Student: What surface of the target does this nanobody cover?

Tutor: It covers a patch of strands and adjoining loops on the EIIB type-1 domain of the glucose-specific PTS component EIIBCA from Corynebacterium glutamicum. None of these binders has been made or assayed, so structures and outcomes alike are predictions.

Student: Here is the target sequence: MASKLTTTSQHILENLGGPDNITSMTHCATRLRFQVKDQSIVDQQEIDSDPSVLGVVPQGSTGMQVVMGGSVANYYQEILKLDGMKHFA

And the starting nanobody: QVQLVESGGGLVQPGGSLRLSCAASGFSISDSAMTWVRQAPGKGPEWIAVILEDGNAFRTDSTKGRFTISRDNAKNTLYLQMTSLKPEDTALYYCAKENENGLDWAYRGPGTQVTVSS

Co-folded model of the target and the binder:
């Protein structure tokens, strides 16, 4: 599989503040949907800088959406494989 | 009951423009993320663009910025403005309401055919 898929998935997770900052993860047709413990440690600009990321949209006080487009399910599954994320499956 | 009805498709020459419409009823389009998808003959569905509840819009890179999603909340209507059309844009275009795990097929329209040909 493409190293870009893994690299982008790791980059997103790291800049969300790592697995310890994530309380839930789902996705819709185009977006990864996270709930986080602390929005203030999320580096939105760094996530948005990835060429595969179309945008980053906070939602309320704890929500963070990462817009990936039509390939979002691939990124969701890849993030689930990362250390600290497997229990969200 | 939720209904979506697309219109505005047709036969157009390469380089031409079309605006597709998606009339929604049974819900307010400002309360949901709305999307355009196309399906060319013999291919799987291809996501084109999404407009979120707050009005932020995002689109696939594959159309090279030629297609723009928008909406008119007063008319409860979603739009896709298509420009610089090419033969590879030939497809059935349909709108859909997003759900948690993807498009909800119960909340899509029947589609409008766009054919780009000399």
């Amino acid at each position: 599989m493409a190293s870009k898929l893994t690299t982008t998935s790791q980059h997103i997770l790291e800049n969300l503040g790592g697995p310890d900052n994530i309380t839930s993860m789902t996705h819709c047709a185009t977006r990864l949907r996270f709930q986080v413990k602390d929005q203030s440690i999320v580096d939105q600009q760094e996530i948005d800088s990835d060429p595969s990321v179309l945008g980053v949209v906070p939602q309320g006080s704890t929500g963070m959406q990462v817009v990936m487009g039509g390939s979002v399910a691939n990124y969701y599954q890849e993030i689930l494989k990362l250390d600290g994320m497997k229990h969200f499956a | 009951q939720v209904q979506l009805v697309e219109s505005g498709g047709g036969l157009v020459q390469p380089g031409g423009s079309l605006r597709l419409s998606c009339a929604a009823s049974g819900f307010s389009i400002s309360d949901s993320a709305m999307t355009w998808v196309r399906q060319a003959p013999g291919k799987g569905p291809e996501w084109i663009a999404v407009i979120l509840e707050d009005g932020n819009a995002f689109r696939t890179d594959s159309t090279k910025g030629r297609f723009t999603i928008s909406r008119d909340n007063a008319k409860n209507t979603l739009y896709l403005q298509m420009t610089s059309l090419k033969p590879e844009d030939t497809a059935l275009y349909y709108c859909a309401k997003e759900n948690e795990n993807g498009l909800d097929w119960a909340y899509r329209g029947p589609g409008t055919q766009v054919t780009v040909s000399s």

With residues numbered sequentially, not by an antibody scheme, what touches what?

Tutor: The binder's framework W47 rests against target T30, L54, G69 and G70. In CDR2, L52 meets target R31, and F58 covers target L54, G55, V57 and V67. In CDR3, E98 and L103 lie against target A29, and E98 also hydrogen-bonds to target T30 and forms a salt bridge with R31. This design is our template until a mutant outranks it.

Student: In CDR1, A33 grazes target R31. What does A33T do?

Tutor: It ranks worse. The mutant cannot be placed reliably, but threonine's branched side chain may need more room than there is.

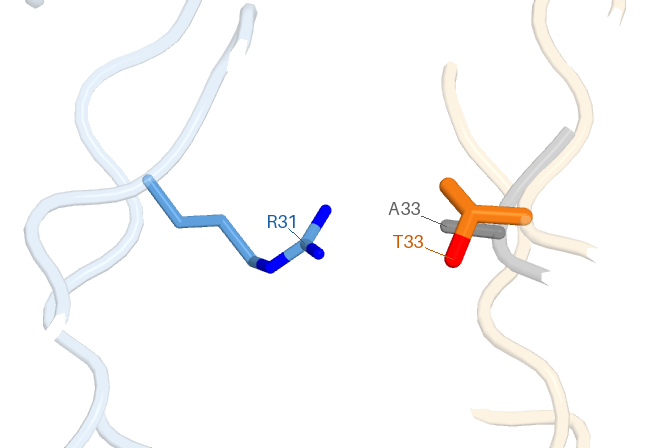
A33T beside target R31, with the old side chain gray, the new one orange and target residues blue. These views use one predicted model apiece and draw its polar contacts as dashes; the description keeps to bonds found in a majority of the models.

Student: What about D54N/G102S/L103P? Binder D54 skims target V57, G102 skims C28 and A29, and L103 leans on A29.

Tutor: Predicted affinity rises, and this becomes the template. N54 stays marginal, S102 forms a backbone-to-backbone hydrogen bond with target H27, and P103 rests against that histidine. Binder L52 gains target V57, while E100 gains packing and a backbone hydrogen bond with target R33. Proline may stiffen CDR3 in a useful shape, though this mutant cannot separate the three mutations.

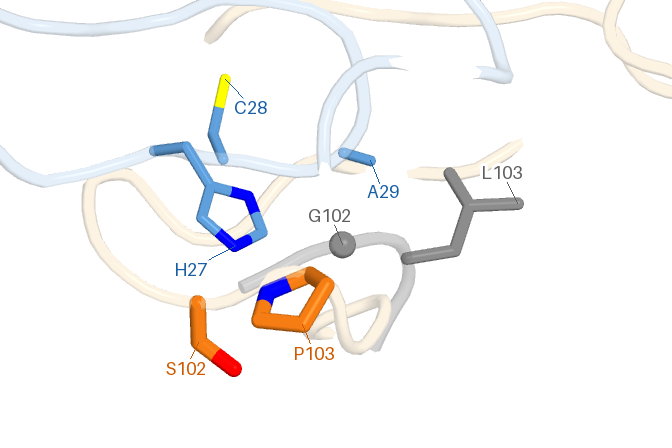
L103P and G102S near target H27, C28 and A29, with the old binder overlaid on the new pose.

Student: N56 in CDR2 only brushes target V57. How does N56Q fare?

Tutor: It ranks better and is carried forward. The longer glutamine still only brushes V57, so the contacts don't explain the gain.

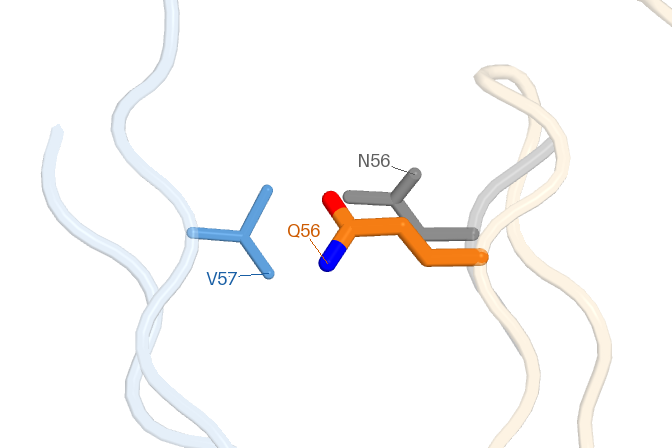
N56Q beside target V57.

Student: F58Y adds a hydroxyl to the ring covering target L54, G55, V57 and V67. What follows?

Tutor: The predicted effect is probably negative, so F58 stays. Tyrosine loses target V57, as does binder L52, and N101 loses a hydrogen bond to target T26, although W47 gains contact with target G70. A polar hydroxyl may suit this greasy patch poorly.

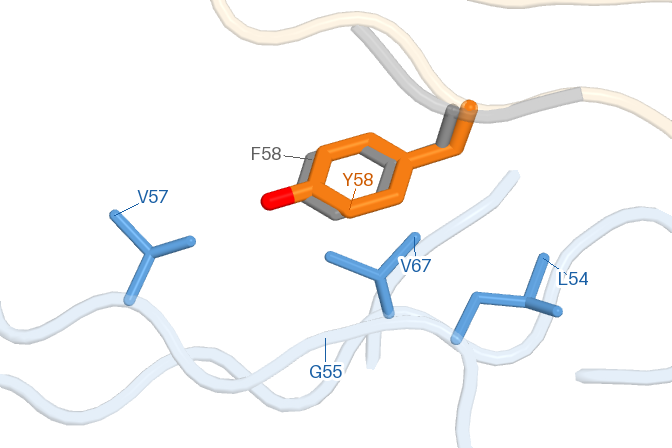
F58Y with target L54, G55, V57 and V67.

Student: And W105Y, where the CDR3 tryptophan lies against target A29?

Tutor: The modelled interface improves, and Y105 joins the template. Tyrosine keeps the A29 contact, and binder W47 picks up target G70. Perhaps the smaller ring lets the surfaces settle together.

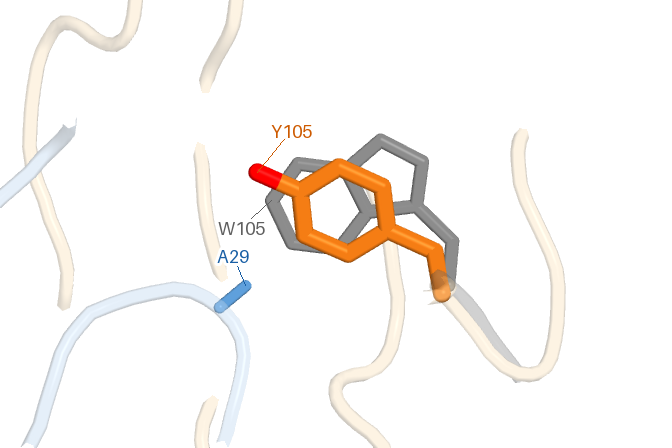
W105Y beside target A29.

Student: P103 sits against target H27. What happens with P103H?

Tutor: Predicted affinity falls. Histidine contacts target H27 and A29, and binder E53 gains a salt bridge to target R31. The bulkier side chain may cost the loop more than those contacts repay.

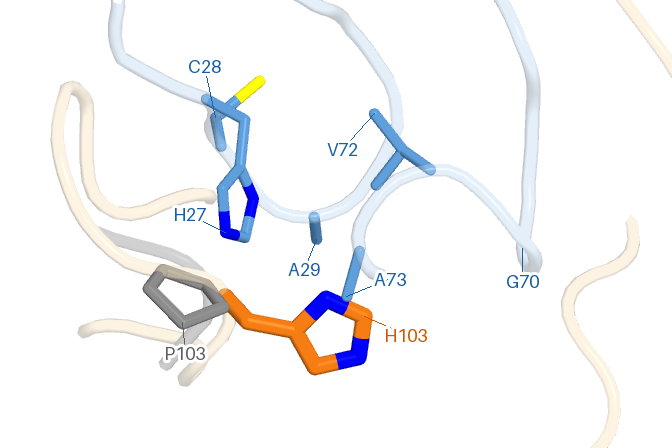
P103H among target H27, C28, A29, G70, V72 and A73.

Student: L52 touches target R31 and V57. How about L52W?

Tutor: That ranks far worse, and no dependable bound arrangement emerges. Tryptophan is probably too large for the space leucine fills.

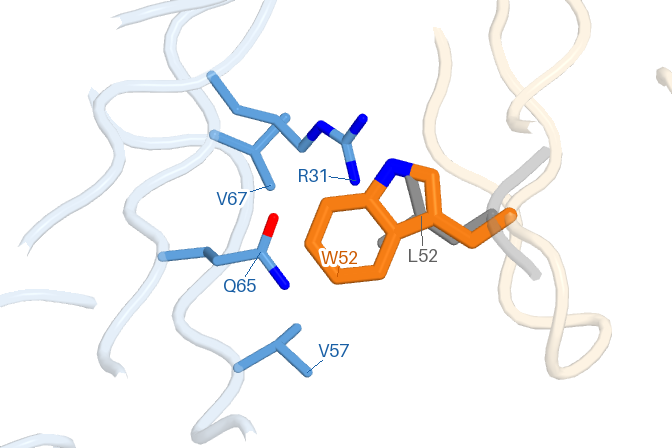
L52W with target R31, V57, Q65 and V67.

Student: P103L swaps the proline on target H27 for the original leucine. What is the effect?

Tutor: It is expected to hurt. Leucine reaches target H27 and A73, and new polar contacts form elsewhere, but binder E100 loses its hold on target R33. This suggests proline contributed to the earlier triple mutant's gain, perhaps by being compact.

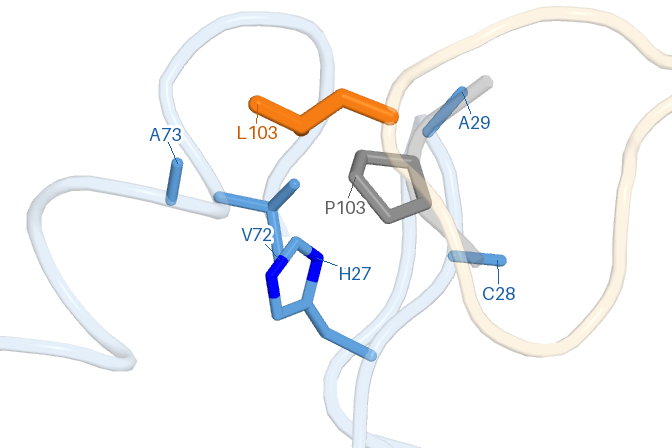
P103L among target H27, C28, A29, V72 and A73.

Student: And P103S, at that same contact with target H27?

Tutor: The ranking hardly moves, so proline stays. Serine only skims target H27, C28 and A29. Binder Q56 gains target V57, while E100's salt bridge is among the losses. With histidine and leucine both worse, small size may matter more here than rigidity.

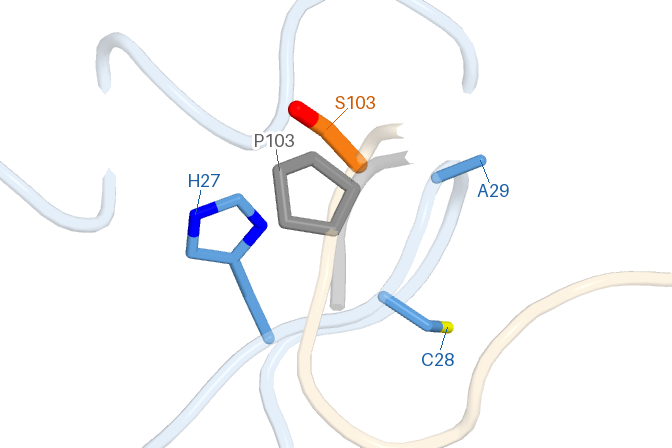
P103S near target H27, C28 and A29.

Student: S102 pairs its backbone with that of target H27. What does S102L do?

Tutor: Predicted affinity is about level, and the template stands. That bond goes and leucine makes only glancing contacts, but binder N101 gains a hydrogen bond to target R33, which may compensate.

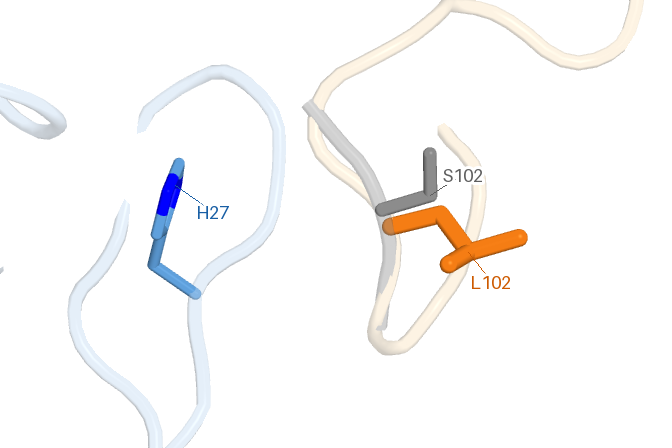
S102L beside target H27.

Student: N99 in CDR3 hardly reaches target C28. How does N99Y compare?

Tutor: The modelled interface deteriorates. Tyrosine engages C28 no better. Despite gains in CDR2, CDR3 loses its backbone hydrogen bonds with target H27 and R33 and its packing on T26, so the large ring may displace the loop.

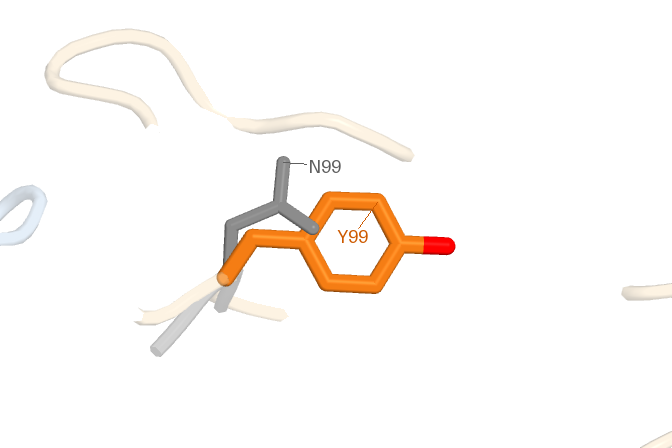
N99Y, with no target residue near enough to draw.

Student: What about N101G, where the asparagine rests on target T26?

Tutor: It ranks worse. Glycine merely grazes target H27, and the same backbone bonds disappear. Removing the side chain probably gives up a support and loosens the loop.

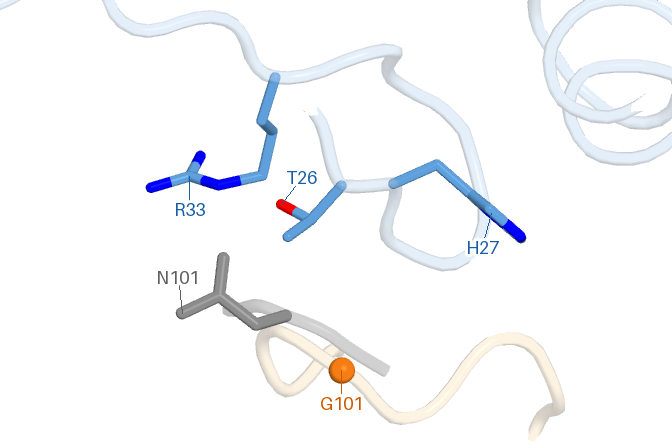
N101G with target T26, H27 and R33.

Student: E100D/N101G/P103S changes the residues touching target R33, T26 and H27, respectively. What is predicted?

Tutor: Essentially no change, so it isn't adopted. D100 keeps only the salt bridge to R33, while G101's backbone and S103 both hydrogen-bond with H27. Those bonds may offset what N101G costs alone.

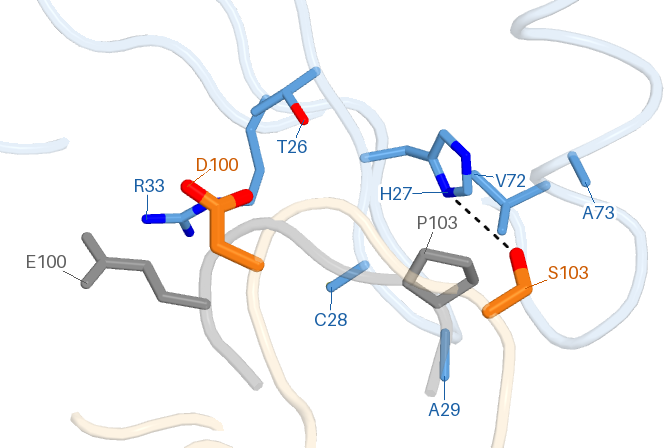
E100D and P103S from the triple mutant, near target T26, H27, A29 and R33.

Student: E100 meets target R33 through packing, a backbone hydrogen bond and a salt bridge. What comes of E100I?

Tutor: It ranks about the same, and glutamate stays. Isoleucine loses the salt bridge but preserves the packing and backbone bond. The charge seems dispensable, though new CDR2 contacts with target T30 and R31 may mask a cost.

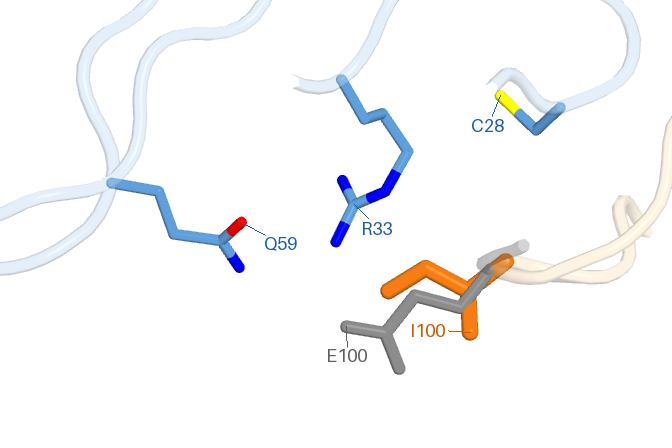
E100I with target C28, R33 and Q59.

Student: Back at A33, which lightly touches target R31, what does A33E do?

Tutor: Predicted affinity falls sharply. Glutamate does form a salt bridge with R31 and a hydrogen bond to target T30. However, binder E98 loses its own bond to T30, and L52 and F58 both lose target V57. The newcomer seems to crowd existing contacts despite its complementary charge.

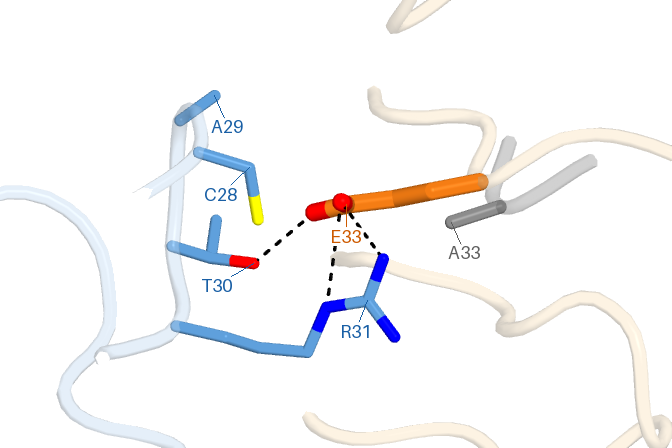
A33E with target C28, A29, T30 and R31.

Student: And A33G, which removes the methyl group near target R31?

Tutor: The predicted effect is positive, and G33 enters the template. Glycine itself scarcely meets R31, but binder V50 now rests on target T30, E98 bonds to T30's backbone, and E53 pairs with R31. Since threonine and glutamate both rank worse, less bulk here probably lets neighbours close in.

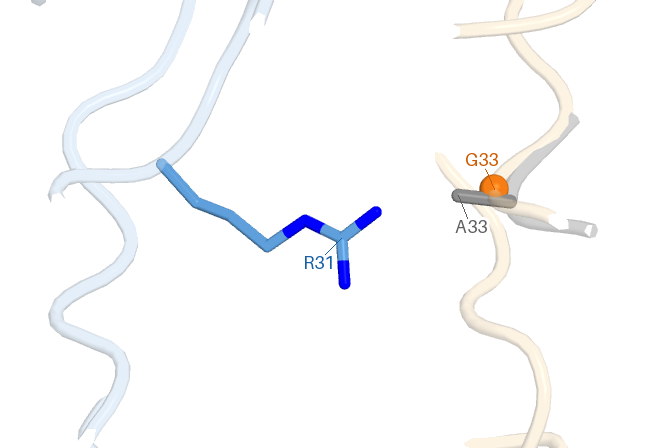
A33G beside target R31.

Student: How about E100D/N101G/S102N? In the template, those residues bond with target R33, T26 and H27, respectively.

Tutor: The predicted effect is roughly neutral, leaving the template unchanged. D100 keeps the salt bridge and packing with R33, and N102 packs and hydrogen-bonds with target H27 and Y76. The T26 bond and P103's contact with H27 are lost, so gains and losses may cancel.

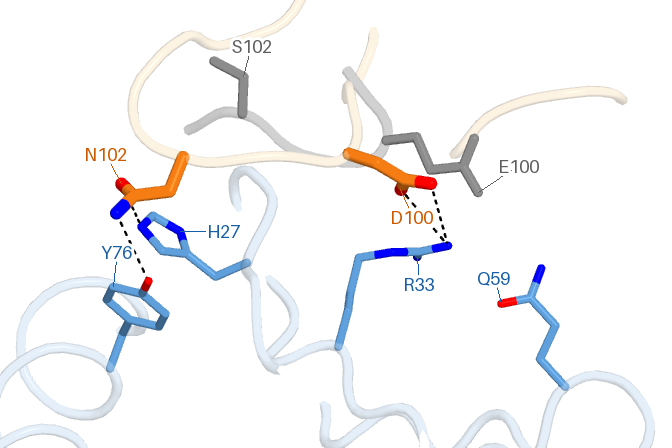
E100D and S102N from the triple mutant, with target H27, R33, Q59 and Y76.

Student: Which design ranks best overall?

Tutor: The one carrying A33G/D54N/N56Q/G102S/L103P/W105Y. It ranks far better than the start, and its interface is modelled with confidence.

Its sequence is: QVQLVESGGGLVQPGGSLRLSCAASGFSISDSGMTWVRQAPGKGPEWIAVILENGQAFRTDSTKGRFTISRDNAKNTLYLQMTSLKPEDTALYYCAKENENSPDYAYRGPGTQVTVSS

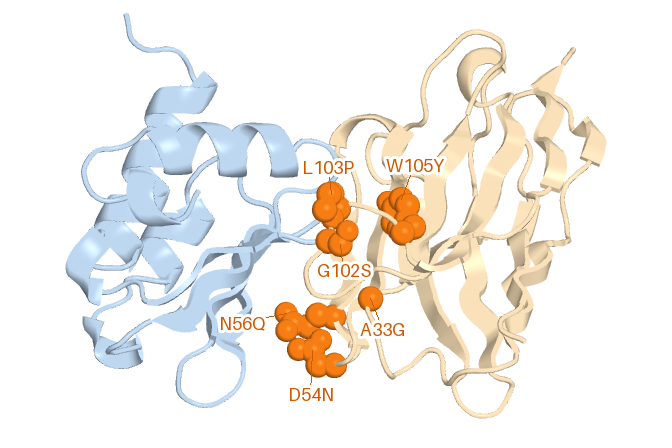
The final complex, with the target pale blue, the binder pale orange and side chains that differ from the start as orange spheres.

Student: So what does this target want from a binder?

Tutor: The predictions favor hydrophobic cover around target L54, G55 and V67, supplied by binder W47 and F58, with V50 on target T30 and a medium-sized L52 against R31. Acidic E98 and E53 pair with that arginine, and E98 also bonds to T30, although E53's bridge appears in poorer mutants too.

They also favor glycine at binder position 33, glutamine over asparagine at 56, a compact proline or serine at 103, and tyrosine over tryptophan at 105. CDR3 runs along target T26, H27 and R33, with some freedom of side chain at 100 and 102.

They disfavor added bulk at binder positions 33, 52, 99 and 103, glycine at 101 on its own, and probably a hydroxyl at 58. Even a new salt bridge may not repay the loss of packing already in place.